# A helical minibinder on a phage antirepressor KilAC protein

The starting design is an 86-residue helical minibinder that lays its third helix across the target, a phage antirepressor KilAC domain-containing protein from Paenibacillus.

Target sequence: MSQPQKYLSTSALAKELKLQAKDLFGTLQEKGFIDRDNDNWVLTDKGKEIGGILKTHPQHGTYIAWEENIKNELTATLEENKLINATALSQHF

Starting design: SIDDPEVEAARKNLSDDPDELIRTAKKVARRLKRYARGKLKSDAEMYAAVLKQIIAAGLSPDELRAHLKQLLFEMFDFWDEVKAAN

Folding the sequences together gives this model.
Amino acid sequence: MSQPQKYLSTSALAKELKLQAKDLFGTLQEKGFIDRDNDNWVLTDKGKEIGGILKTHPQHGTYIAWEENIKNELTATLEENKLINATALSQHF
Amino acid sequence: SIDDPEVEAARKNLSDDPDELIRTAKKVARRLKRYARGKLKSDAEMYAAVLKQIIAAGLSPDELRAHLKQLLFEMFDFWDEVKAAN
């Protein structure tokens, strides 16, 4: 039996992970799951493989959403990115 | 001068109305793209791209308000960087 509402927009996923939206979009881009064409985000084939989908509203447009369980797969990567950034800043001290 | 009274007024008193928040966020994102230079320009484009995704998601008014306010706070912090660089 499939569960209802198992997809979250990227922004809703960021909120659940207690991240700023910018950081999650950036991490997904760094991993190759999305890409940016100027001021538009696009879903890549790698992103589709890990549960990314395009959703379209007739009045609001197209956006990227993710299976809710993706947060379990991303947590270690997000912590590693934070640690790498903190280490680089302290080394310039 | 890159002072922008509309950005500063929005910073001091954000509306709770989602339609007003959309208008304000679009305006701030446009200002960021106009004034950001170098690598800051890419960040300004990123904020505009994130805003488009939030608007397109068809969120409830309460969800939309929360996401737009959080994005606006991030953009206001970035606006400080843009001002300092100019």

The structures here are predictions, and every outcome is computed from their interfaces rather than measured.

Along helix 3, the binder's Met46, Ala49, Val50 and Gln53 rest against the target's Trp41, and the latter two also touch Phe25. Farther on, its Ala56 and Ala57 meet the target's Tyr63. The binder's Ser42 and Glu45 engage the target's Arg36, while its Lys33 and Lys52 form salt bridges with Asp39. Helix 4 reaches the target's Ser11, Lys15 and Gln20.

## The end of helix 3 and beyond

Round 1 puts tyrosine in place of the binder's Ala57, and the variant scores far below the starting design. Alanine packs against the target's Tyr63, whereas with tyrosine the prediction finds no reliable placement for the binder. The aromatic ring may be too bulky for this spot.

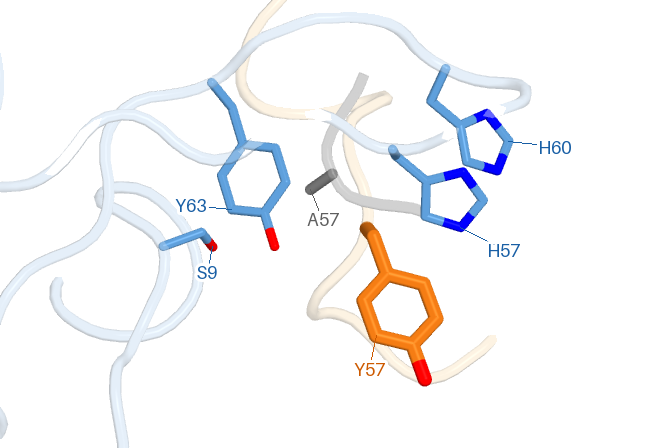
Tyrosine in place of Ala57 near the target's Ser9, His57, His60 and Tyr63, with the old side chain gray, the new one orange and target residues blue. In every panel, a dashed line is a polar contact in that particular model; the description keeps to bonds found in a majority of the models.

In round 2, glutamate in place of Leu59 is predicted to stabilize the complex. Leucine, in the loop after helix 3, has no lasting contact with the target. Glutamate hydrogen-bonds to the target's Ser9 and Ser11 and to the backbone of Ala12, and the binder's Gln70 now touches Gln20. Hydroxyls and a backbone amide are natural partners for a carboxylate, which probably explains the gain. This variant becomes the best design so far.

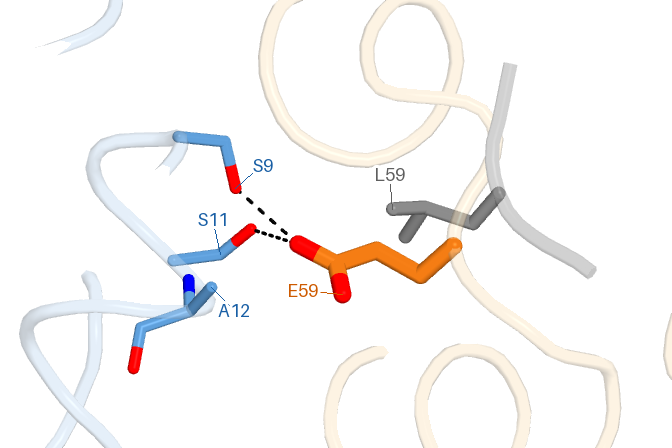
Glutamate in place of Leu59, with the target's Ser9, Ser11 and Ala12.

Serine in place of His67, in round 3, ranks about level with that design. Histidine leans on the target's Ser11 from helix 4, and the shorter serine lets go of it. The contact seems to contribute little, and histidine stays.

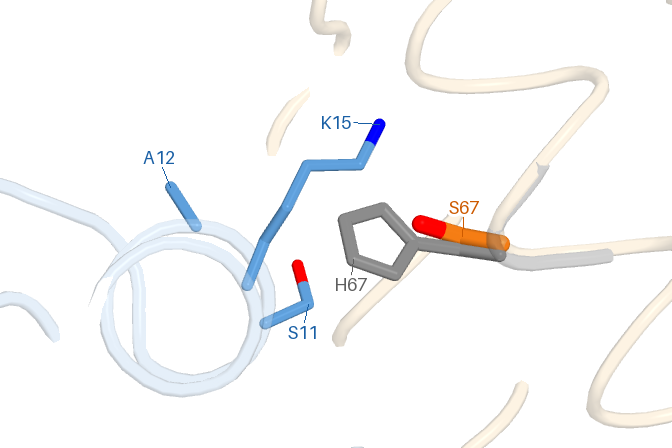
Serine in place of His67, with the target's Ser11, Ala12 and Lys15.

## Polar side chains across the interface

With tyrosine in place of Gln53, round 4 comes out far behind in the prediction. Glutamine lies against the target's Phe25, Trp41 and Tyr63 while hydrogen-bonding to the backbone of Ile64. The tyrosine variant has no dependable binding position. Aromatic neighbors might seem to invite another ring, but the space appears to suit a slender chain with a polar tip.

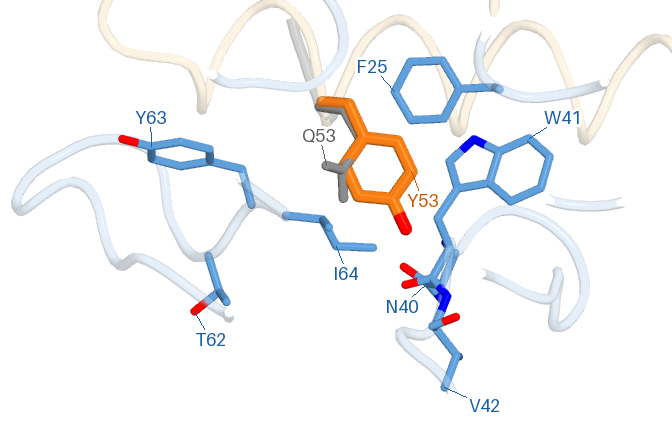
Tyrosine in place of Gln53, laid onto the earlier design's pose, with target residues including Phe25, Trp41, Tyr63 and Ile64.

Round 5 tries tryptophan in place of the binder's Glu63, which is far inferior by the score. The salt bridge from glutamate to the target's Lys15 disappears, and tryptophan only grazes Ser9, Ser11 and Ala12. The binder shifts, pulling its Glu45 off the target's Asn38 and Asp39 and its Met46 off Arg36. Lost charge and added bulk could both contribute.

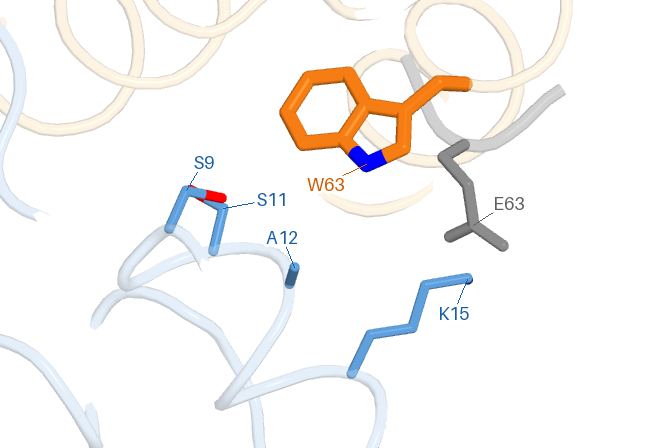
Tryptophan in place of Glu63, with the target's Ser9, Ser11, Ala12 and Lys15.

Glutamine in place of Glu59 ranks worse in round 6. It keeps none of glutamate's hydrogen bonds to the target's Ser9, Ser11 and Ala12. Elsewhere, the binder's Met46 gains contact with Trp41, and its Lys52 loses a bond to the Asp39 backbone. Glutamine and glutamate are nearly the same size, so the comparison suggests that this site favors the negative charge.

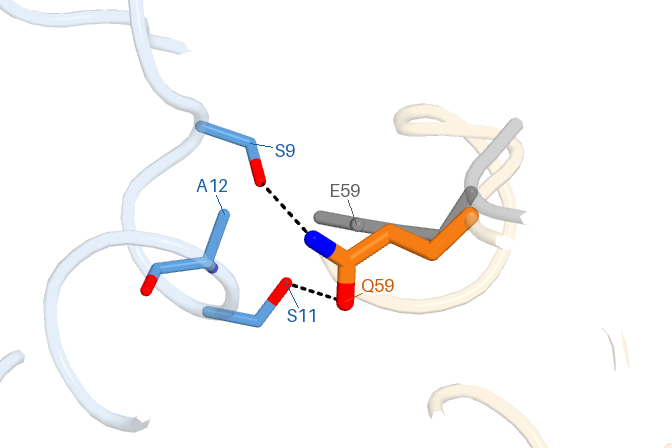
Glutamine in place of Glu59, with the target's Ser9, Ser11 and Ala12.

In round 7, serine in place of Gln53 scores below the best design so far. Serine still touches the target's Phe25 but gives up Trp41, Tyr63 and the bond to Ile64. Neighboring contacts rearrange, including a new backbone bond from the binder's Ala49 to Trp41, without making up the difference. With serine apparently too short and tyrosine too large, glutamine remains.

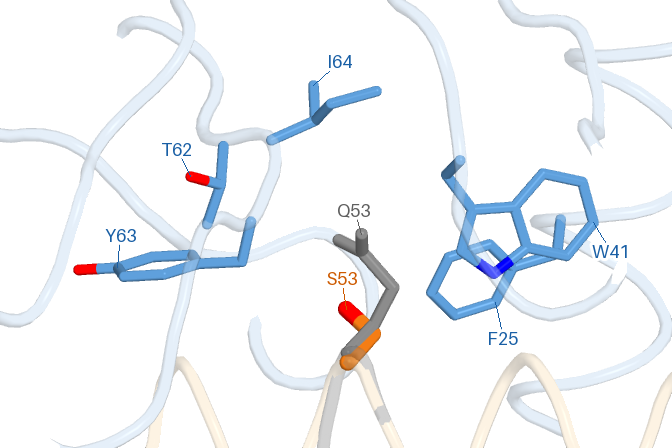
Serine in place of Gln53, with the target's Phe25, Trp41, Thr62, Tyr63 and Ile64.

## Along helix 3

Round 8 places isoleucine in place of Met46, a substitution predicted to destabilize the complex greatly. Methionine packs against the target's Lys22 and Arg36, while isoleucine reaches only Lys22. The binder's Ser42 also loses its hydrogen bonds to Arg36, although Glu45 gains a salt bridge there. A shorter, branched side chain seems unable to span the gap as flexible methionine does.

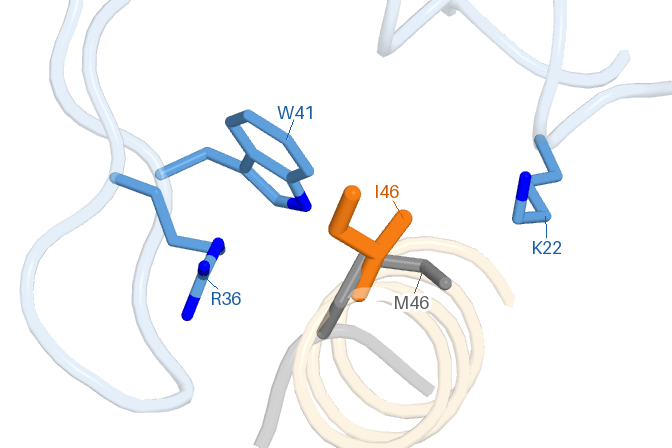
Isoleucine in place of Met46, with the target's Lys22, Arg36 and Trp41.

Tyrosine in place of Ala49 ranks far worse in round 9. Alanine's methyl group nestles against the target's Asp39, Asn40 and Trp41, and with tyrosine the model cannot seat the binder with confidence. The helix probably runs too close to the target here to admit a ring.

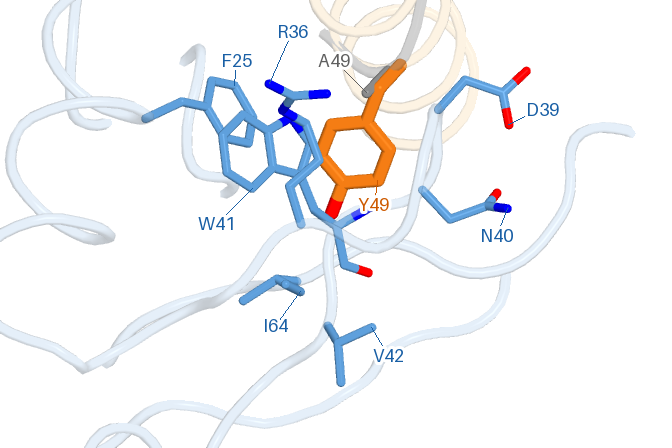
Tyrosine in place of Ala49, laid onto the earlier design's pose, with target residues including Asp39, Asn40 and Trp41.

For round 10, asparagine in place of the binder's Ala57 comes out behind in the prediction. It keeps the contact with the target's Tyr63 and adds hydrogen bonds to Ser9 and Ser11. However, the binder's Glu59 loses its bonds to Ser11 and Ala12, and its Lys52 loses the Asp39 backbone. Asparagine appears to compete with glutamate for the same site, showing how a new hydrogen bond can cost an existing one.

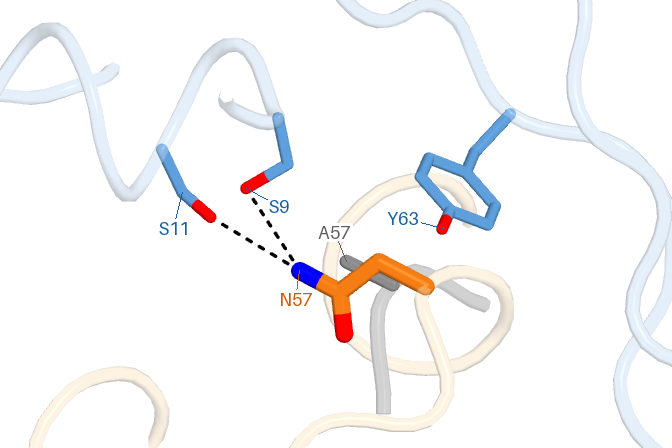
Asparagine in place of Ala57, with the target's Ser9, Ser11 and Tyr63.

Round 11, with glutamate in place of Asp43, is superior by the score. Neither residue holds a consistent contact with the target, and the binder's Glu74 even loses a hydrogen bond to Gln20, so the contacts do not explain the result. Glutamate generally favors helices more than aspartate does, which is one possible reason. The best design so far now carries both Glu43 and Glu59.

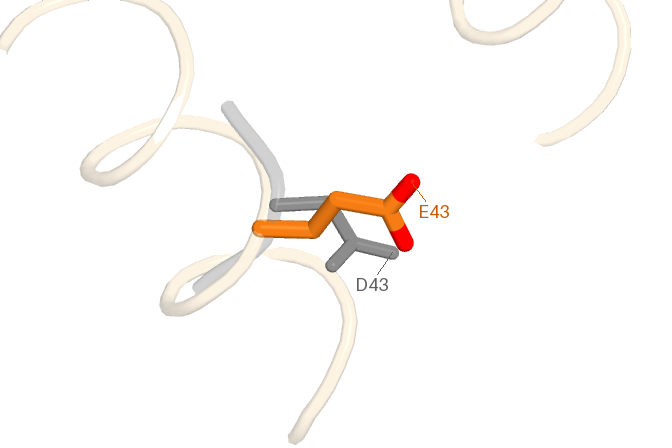
Glutamate in place of Asp43, with no target residue close enough to be drawn.

In round 12, glutamate in place of Ala56 scores far below this new design. Alanine fits against the target's Gly61 and Tyr63. Glutamate finds no regular partner, and the binder adopts a different pose. A long, charged side chain is probably hard to accommodate at so close an approach.

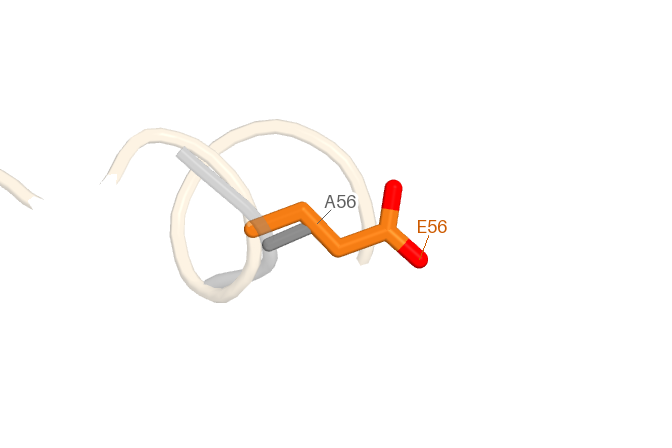
Glutamate in place of Ala56, with the old binder laid onto the new pose and no target residue close enough to be drawn.

## The flanks of the interface

Lysine in place of Ser42 leaves the score essentially unchanged in round 13. The serine side chain's hydrogen bond to the target's Arg36 goes, but the binder's backbone bond to it survives. The binder's Glu45 gains a salt bridge to Arg36, perhaps in compensation, while its Glu74 leaves Lys22. Serine is retained, though its hydroxyl seems dispensable.

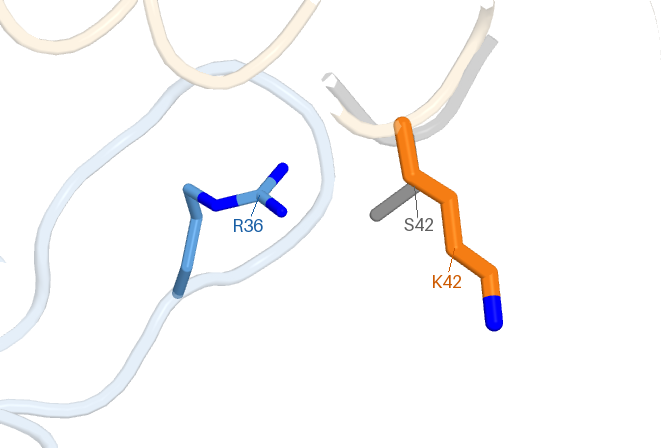
Lysine in place of Ser42, with the target's Arg36.

Round 14 returns to tryptophan in place of Glu63, now alongside Glu43, and it again ranks far worse. Glutamate's packing and salt bridge with the target's Lys15 give way to a tryptophan contact with Lys22. As the binder shifts, its Lys33 parts from Asp39 and its Ser42 from Arg36. In both backgrounds, this substitution disturbs contacts well beyond its own.

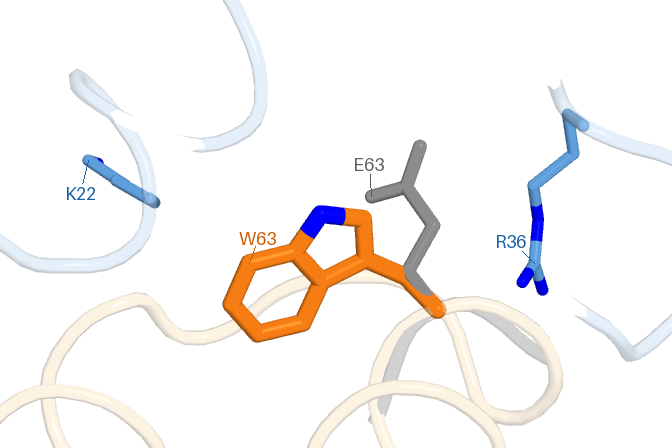
Tryptophan in place of Glu63, with the old binder laid onto the new pose and the target's Lys22 and Arg36 drawn.

Leucine in place of Met46, in round 15, is predicted to destabilize the complex severely. The binder docks differently, and position 46 moves from the target's Lys22 and Arg36 to Ser11, Ala12 and Lys15. Taken with isoleucine, this suggests that hydrophobicity alone is insufficient and that methionine's long, unbranched shape matters.

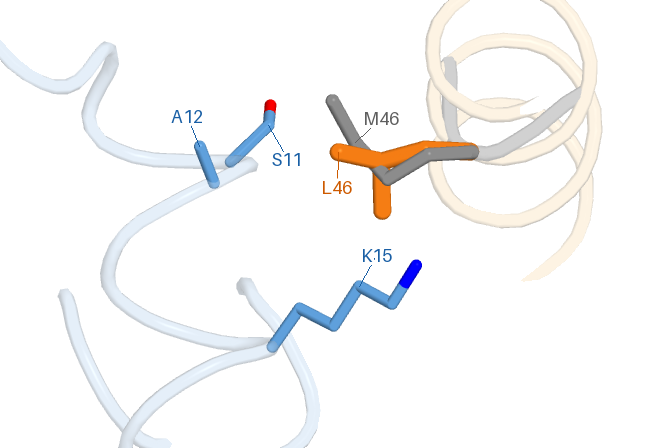
Leucine in place of Met46, with the old binder laid onto the new pose and the target's Ser11, Ala12 and Lys15 drawn.

Round 16 puts aspartate in place of Glu59, and the two come out about even in the prediction. The shorter acid keeps the hydrogen bonds to the target's Ser9 and Ser11 but neither bonds to nor packs against Ala12. A carboxylate that reaches the serines thus seems to be enough. Glutamate stays.

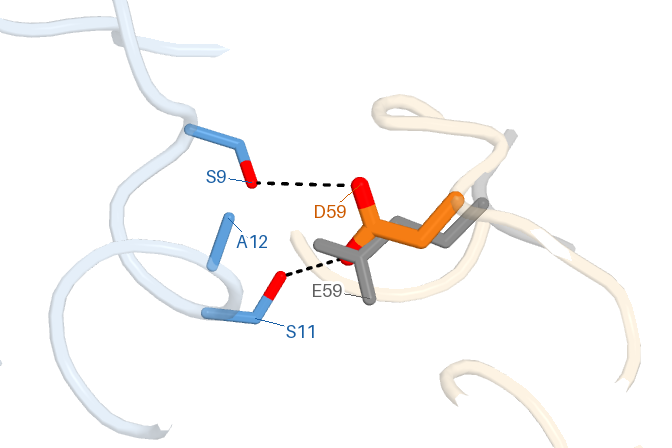
Aspartate in place of Glu59, with the target's Ser9, Ser11 and Ala12.

## The interface as a whole

The best design overall has glutamate in place of both Leu59 and Asp43. It scores far above the starting design, and its interface is predicted with confidence.

Final design: SIDDPEVEAARKNLSDDPDELIRTAKKVARRLKRYARGKLKSEAEMYAAVLKQIIAAGESPDELRAHLKQLLFEMFDFWDEVKAAN

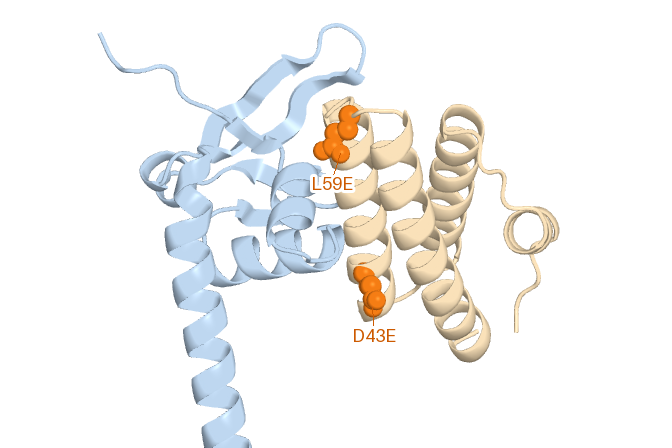
The final complex, with the target pale blue, the binder pale orange and the side chains that differ from the start as orange spheres.

The predictions favor a binder that holds helix 3 close to the target's Phe25, Trp41 and Tyr63. They prefer small alanines at binder positions 49, 56 and 57, glutamine at 53 to reach the target's Ile64 backbone, and methionine at 46 between the target's Lys22 and Arg36. The binder's Val50, Lys33 and Lys52 also line this interface, but their importance is untested.

Beside that helix, the predictions favor an acid at binder position 59 for the target's Ser9 and Ser11, and keeping Glu63 opposite the target's Lys15. Glutamate is preferred to aspartate at binder position 43 for uncertain reasons, while positions 42 and 67 tolerate the substitutions tried. They disfavor larger side chains at the alanine positions, an aromatic ring at 53 or 63, a short side chain at 53, branching at 46, and anything that neutralizes or displaces the carboxylate at 59.